# Substitutions in a minibinder against a PilZ domain protein

The starting design was an 87-residue minibinder that laid one strand alongside a target strand and rested two helices on a neighbouring surface. Its target was a PilZ domain-containing protein from unclassified Desulfobulbaceae, possibly a single domain of that protein.

Target sequence: MQTIKTHVHSDGTTTITCPVCSRLKRTTVATLKHEKHVLKVRCSCKSIFRVLLDYRSHYRKDVSLSGTYKTLYQYDQCKGVMQITNISAGGLQYHVIGLNRLHPGSILDLDFHLDDKQRSPIKKQALVCYVHSNVVGCEFVDQGDSDRALSFYLRL

Starting binder: SFLFKFLFIMAIGNGFDIVEVEGVPSKEDLEIMLKRIKRTLAYLEKKNDPKDKPLIKFLKSMIKRLEEQLKEIEKIEKEKEKEKSKN

Folding the sequences together gives this model.
């Protein structure tokens, strides 16, 4: 199965081209802000291919940071170690070590350090937006630039 | 950010069908999230702790975003059902 990469413009438009028959369609995709995601598409020629949507309008830093997560309310009752793989001003994605009992809608306390010179501590509340196997995506509750260390870190 | 624009696939049409979307919540994920957030909000409002005000504001905003996305998904589903029945 082939994967093609296409740019999504700021107005949400993109072009999808079949890699087998070259059929082309300009279309509008609704987007997760500042994320790459993949569509599995079937063409009328019966080929199936993956489209990697590239949204250049938001910076996500690829990282390797360790920390801890804990759910805030007892009906979820999960805690553990997280391995953060990317981070932005508004959220992060991490891998759960071991069994993943999180659900979309879980509210977390996140506690981690940046790998900057000062090992800056970051504490955030976050909403789990998706759980795919051991991968968790979440959005910070406070998305303002209230944390100068994180803001500065993301500029590097 | 993982500002989760709760998107559903725009119908691509004209010779392309979307089979699957990876890395985004399904309609079912959005419904689960909405139910859980409403339960958490009800709990926080009953508890009435001033420290929870920012989270309460965030959850209310998220509920609006989720309800709008689910409404749009249902609209798209109805439009597809009408196109099938025109045949």
């Amino acid at each position: 199965m082939q994967t093609i990469k296409t740019h999504v413009h700021s107005d949400g438009t993109t072009t999808i081209t079949c890699p087998v028959c070259s059929r082309l369609k300009r279309t509008t995709v609704a987007t997760l802000k500042h994320e790459k995601h993949v569509l599995k598409v079937r063409c009328s020629c019966k080929s199936i291919f993956r489209v990697l949507l590239d949204y250049r309008s938001h910076y996500r830093k690829d990282v390797s940071l360790s920390g801890t997560y804990k759910t805030l309310y007892q009906y979820d009752q999960c805690k553990g170690v997280m391995q953060i793989t990317n981070i932005s001003a508004g959220g992060l994605q991490y891998h759960v070590i071991g069994l993943n009992r999180l659900h979309p809608g879980s509210i977390l306390d996140l506690d981690f350090h940046l790998d900057d010179k000062q090992r800056s501590p970051i504490k955030k509340q976050a909403l789990v937006c998706y759980v795919h196997s051991n991968v968790v995506g979440c959005e910070f509750v406070d998305q303002g630039d209230s944390d100068r260390a994180l803001s500065f870190y993301l500029r590097l | 950010s993982f500002l989760f624009k709760f998107l559903f696939i725009m119908a691509i049409g004209n010779g392309f069908d979307i089979v699957e979307v990876e890395g985004v919540p399904s309609k079912e994920d959005l419904e689960i999230m909405l139910k859980r957030i409403k339960r958490t909000l009800a709990y926080l409002e009953k508890k009435n702790d001033p420290k929870d005000k920012p989270l309460i504001k965030f959850l209310k905003s998220m509920i609006k975003r989720l309800e709008e996305q689910l409404k749009e998904i249902e609209k798209i589903e109805k439009e597809k059902e009408k196109e099938k029945s025109k045949n």

All structures and binding changes here were computed predictions rather than experimental observations. Target residues are labelled as such, and all others belong to the binder.

The binder's strand formed backbone hydrogen bonds with target V38, K40 and R42, while F16 filled a pocket lined by target I16, C18, R23, K25, V41, C43 and F49. The first helix lay across target Y73, Y75, P104 and G105, and the second covered target I107, L127, E139 and V141. Each variant was made from, and compared with, the best design so far, called the incumbent.

## 1. F2→L + F58→V

F2, in the N-terminal loop, only grazed the target, whereas F58 on the second helix lay against target L127, E139 and V141. The pair was predicted to be harmful and was dropped. No reliable pose emerged. Valine may have been too small to replace the ring at 58, but neither substitution was tested alone.

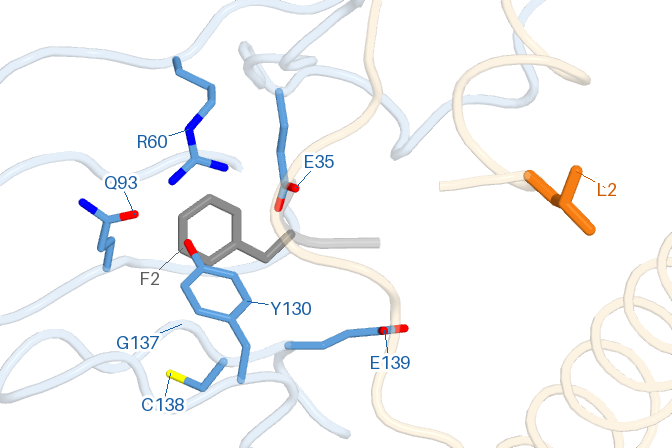
F2→L near target Y130 and E139, with the variant laid onto the earlier pose (old side chain gray, new one orange, target residues blue). These views use one predicted model apiece and draw its polar contacts as dashes; some don't hold up in repeat predictions, and the text doesn't count them.

## 2. N14→Y + F58→L

Loop residue N14 touched target K25 and hydrogen-bonded through its backbone to target R23, while F58 covered the patch around target L127. This combination was predicted to be very harmful and was discarded. Again the pose was uncertain. Two losses involving F58 suggested that its ring mattered, although the tyrosine could also have contributed.

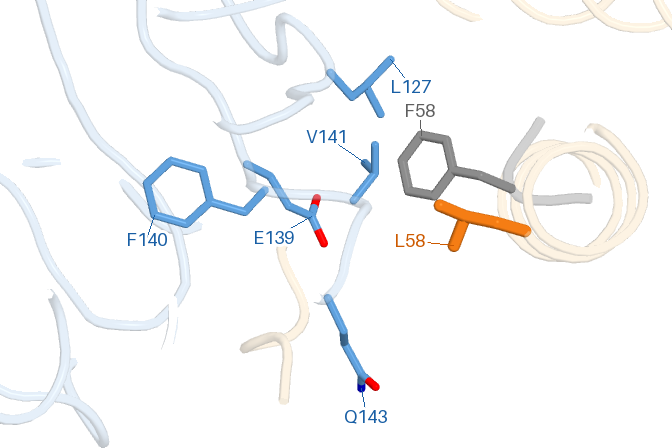
F58→L beside target L127, E139 and V141.

## 3. F8→Y + I18→F

F8 in the loop brushed target A30, and I18 on the strand brushed target K40. Replacing them was predicted to be harmless but no improvement, so the incumbent stayed. Both new rings remained marginal to the interface, which probably explained the indifference, although D17 gained a salt bridge to target R42.

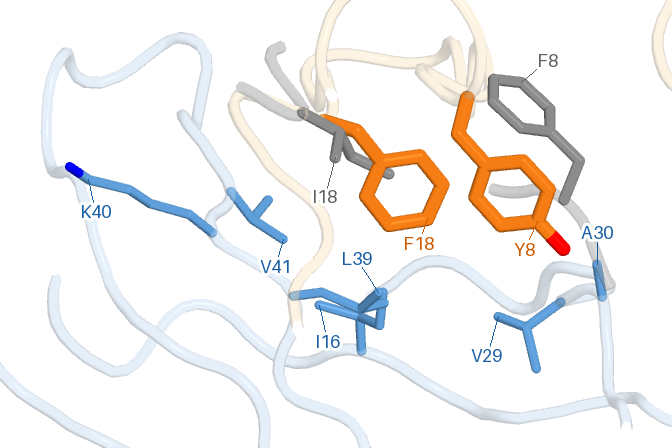
F8→Y + I18→F near target A30, K40 and V41, with the old binder laid onto the new pose.

## 4. T40→N

T40, on the first helix, rested on target Y73 and hydrogen-bonded to target Y75. Asparagine was predicted to be helpful, and this variant became the incumbent. N40 hydrogen-bonded to the backbone of target G105 and contacted target I107. Its longer amide side chain plausibly reached a backbone group that threonine could not. Among other shifts, R39 gained a salt bridge to target D76, and L59 met target I107.

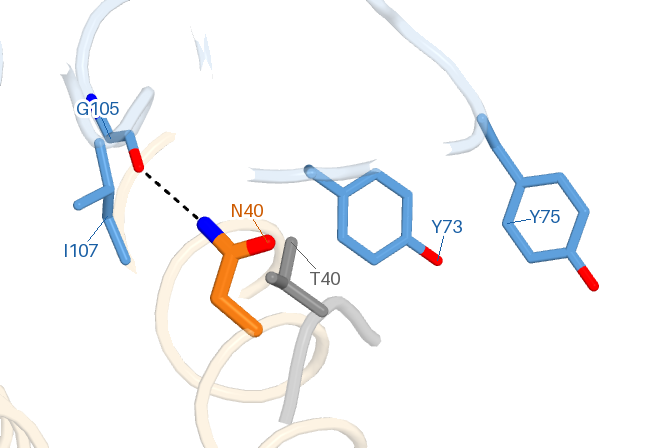
T40→N among target Y73, Y75, G105 and I107.

## 5. M33→F

M33, also on the first helix, touched target P104 and L127. The substitution came out as harmless in the prediction, without earning a place. Phenylalanine kept both contacts and added target G105, while R36 lost its salt bridge to target D76. The site apparently accepted either large hydrophobic side chain.

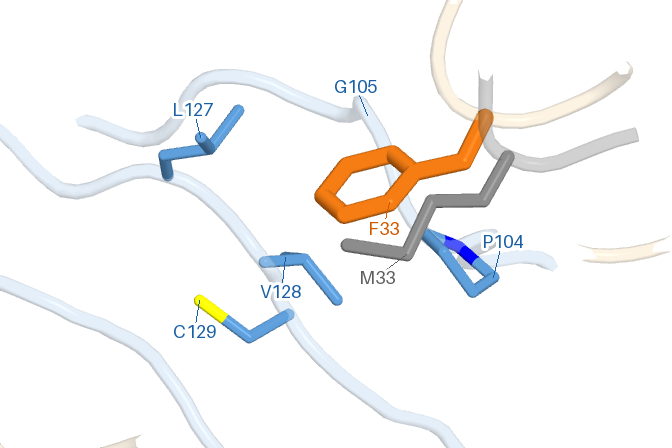
M33→F beside target P104, G105 and L127.

## 6. R65→F

R65 on the second helix formed a salt bridge with target E139. Phenylalanine was predicted to be harmful, so arginine remained. The ring found no lasting contact, and R39 also lost its bridge to target D76. Leaving target E139 without its positive partner was the likeliest cost.

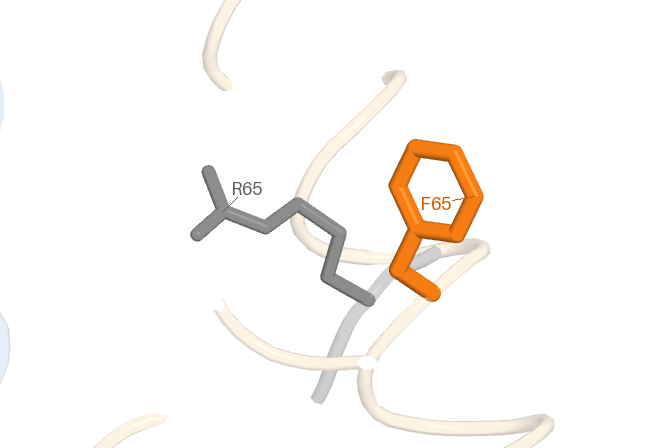
R65→F, with the old binder laid onto the new pose and no target residue near enough to draw.

## 7. D17→L + R39→K

D17 paired its backbone with that of target R42, and R39 on the first helix bridged to target D76. Together the substitutions were predicted to be harmful and were not kept. L17 preserved the strand pairing, while K39 lay on target Y75 without the salt bridge. The cost may have come from that loss or from removing a negative charge beside target R42.

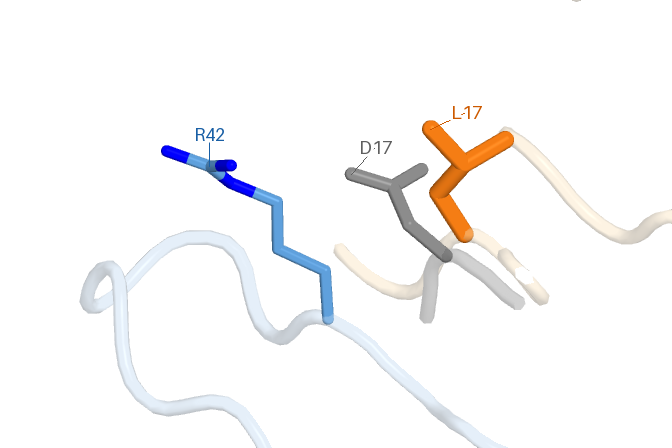
D17→L next to target R42.

## 8. I12→L + M62→R

I12 in the loop had no consistent contact, and M62 on the second helix touched target L127. The prediction found this pair helpful, and both were carried forward. L12 reached target I16 and T27. R62 still touched target L127 and added a salt bridge to target E139, as suits a long aliphatic stem with a charged tip. Either substitution could have supplied the gain.

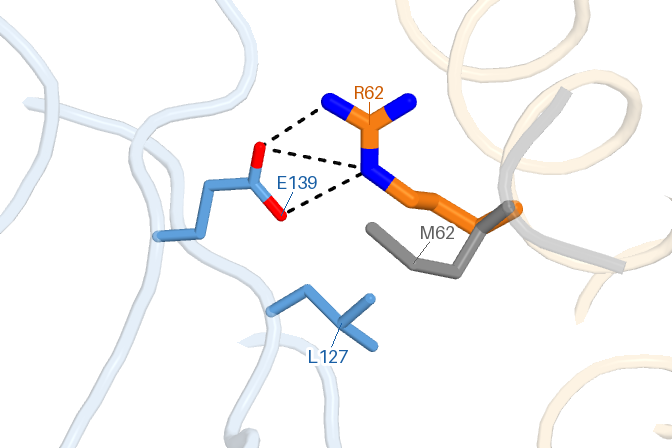
M62→R with target L127 and E139.

## 9. I37→M + L44→A

On the first helix, I37 contacted target L127 and L44 contacted target Y73. The changes were predicted to be helpful, giving a new incumbent. M37 spanned target G105 and L127, whereas A44 hardly reached target Y73. Elsewhere, F2 met target C129, E22 met target V38 and R36 met target S106. A flexible methionine, less bulk at 44, or both may have let the helix settle better.

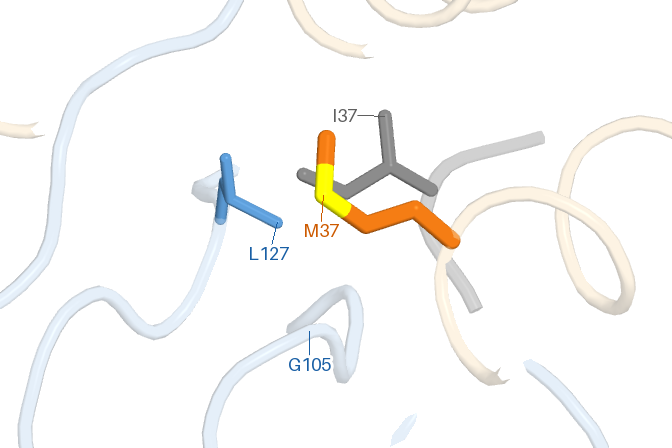
I37→M with target G105 and L127.

## 10. L66→T

L66 on the second helix made no persistent contact with the target. Threonine was predicted to be harmful and was rejected. It made no lasting contact either, but F2, M37 and L59 each lost one, even as M33 gained one and R65 bridged to target E139. The effect was presumably indirect, since polar, β-branched threonine suits helices and hydrophobic packing less well than leucine.

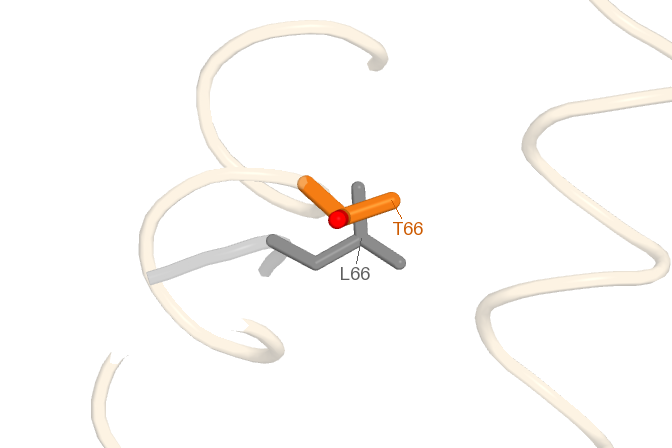
L66→T, with no target residue close enough to draw.

## 11. V19→H + A44→F

V19 paired with the backbone of target K40 and leaned on target K40 and R42, while A44 skimmed target Y73. The predicted effect was harmless, with no clear gain, and the incumbent stood. H19 kept the pairing and hydrogen-bonded to target R42, and F44 reached target L72. The pose shifted, however, and contacts lost by F2, I9 and R39 may have offset the new ones.

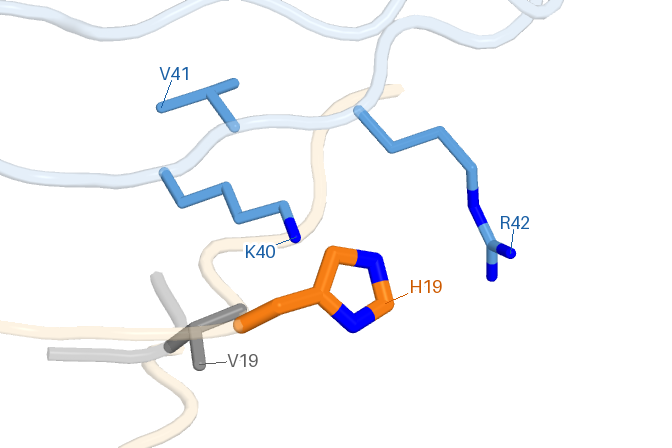
V19→H alongside target K40, V41 and R42.

## 12. M37→T + R62→E

M37 covered target G105 and L127, and R62 bridged to target E139. This variant was predicted to be severely harmful and was set aside. T37 no longer held onto the target. E62 found a salt bridge to target K33 but sat close to the likewise negative target E139. Repulsion and lost hydrophobic packing were both plausible causes.

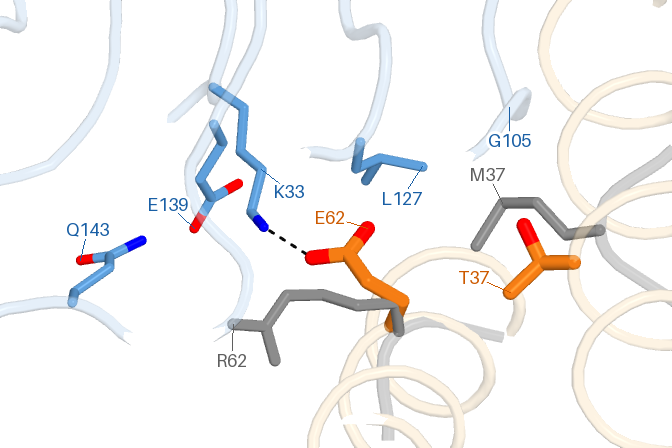
M37→T + R62→E with target K33, G105, L127 and E139.

## 13. F6→Y + M10→T

In the N-terminal loop, F6 lay on target K33 and M10 had no regular partner. Predicted to be harmless but no better, the pair was not adopted. Y6 lost steady contact, while T10 hydrogen-bonded to the backbone of target T28, perhaps an even trade.

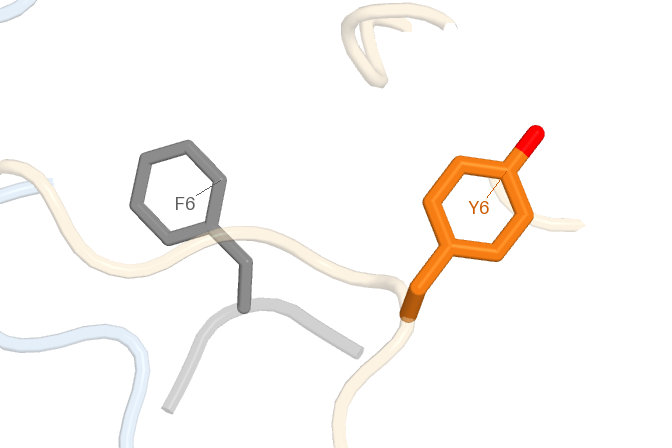
F6→Y, with the old binder laid onto the new pose and no target residue within drawing range.

## 14. F6→L + F16→Y

F6 touched target K33, and F16 occupied the pocket around target I16, V41 and F49. The substitutions were predicted to be harmless, leaving the incumbent unchanged. L6 only grazed target A30. Y16 retained most of the pocket contacts and hydrogen-bonded to the backbones of target C18 and R23. Those bonds may merely have repaid the cost of burying a hydroxyl, or balanced the loss at position 6.

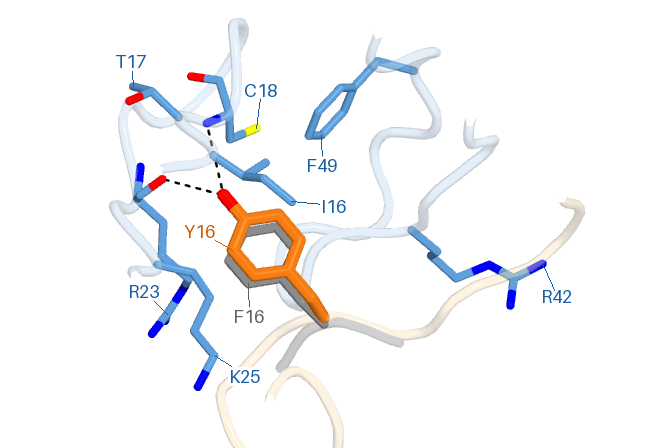
F16→Y among target I16, C18, R23, K25 and F49.

## 15. F58→H + R62→M

F58 sat on target L127, E139 and V141, one helical turn from the bridge between R62 and target E139. Changing both was predicted to be strongly harmful, and neither was kept. H58 touched the same residues and hydrogen-bonded to target E139, while M62 lay on target L127 without a salt bridge. The hydrogen bond seemingly could not make up for a more polar ring and a missing charge.

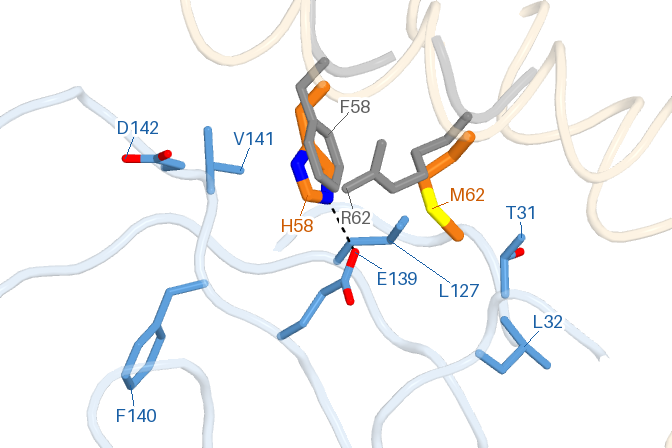
F58→H + R62→M near target L127, E139 and V141, with the old binder laid onto the new pose.

## 16. Y43→E

Y43 on the first helix rested against target Y73 and Y75. Glutamate was predicted to be harmless, though it offered no advantage and was not retained. It touched the same tyrosines, suggesting that this position did not need a ring.

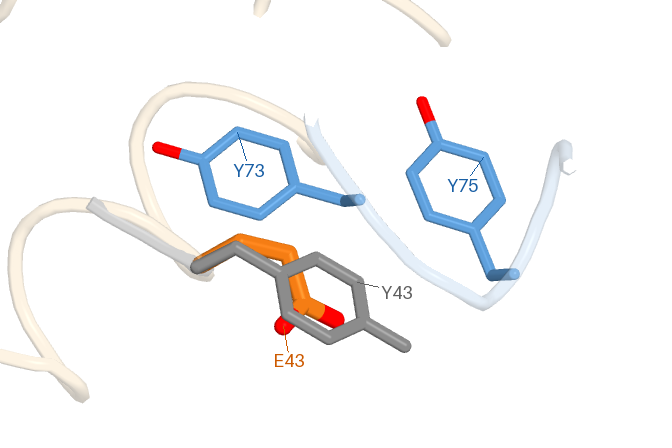
Y43→E beside target Y73 and Y75, with the old binder laid onto the new pose.

## What the target wanted from a binder

The best design was variant 9, carrying I12→L + I37→M + T40→N + L44→A + M62→R. It was predicted to bind far better than the start, with a confidently modelled interface.

Final binder: SFLFKFLFIMALGNGFDIVEVEGVPSKEDLEIMLKRMKRNLAYAEKKNDPKDKPLIKFLKSRIKRLEEQLKEIEKIEKEKEKEKSKN

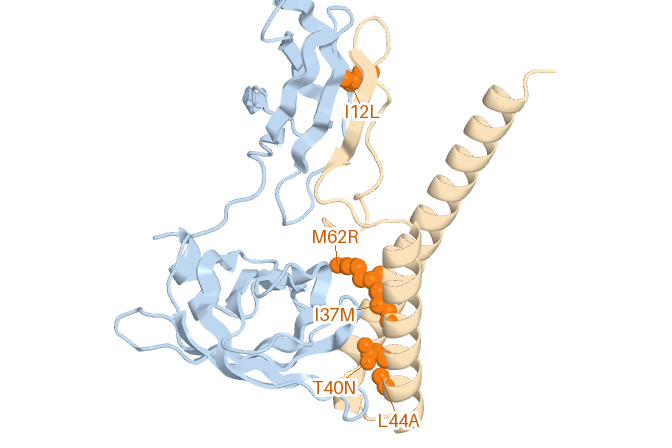
The final complex, with the target pale blue, the binder pale orange and side chains that differ from the start as orange spheres.

The predictions favored a binder that kept its strand paired with target V38, K40 and R42 and placed an aromatic residue, phenylalanine or tyrosine, at 16. On the helices they favored asparagine at 40, reaching the backbone of target G105, and substantial hydrophobic side chains around target L127: methionine or phenylalanine at 33, methionine at 37 and phenylalanine at 58. They also favored a positive charge facing target E139, supplied first by R65 and in the final design by R62. The preferences at 37, 58 and 62 were inferred from paired substitutions only.

The modelled changes to avoid were removing or reversing the charge facing target E139, making 37 or 58 smaller or more polar, and putting threonine at 66, even though it lay outside the interface. Position 43 and several loop and strand side chains were more permissive, and new contacts there did not reliably improve predicted binding.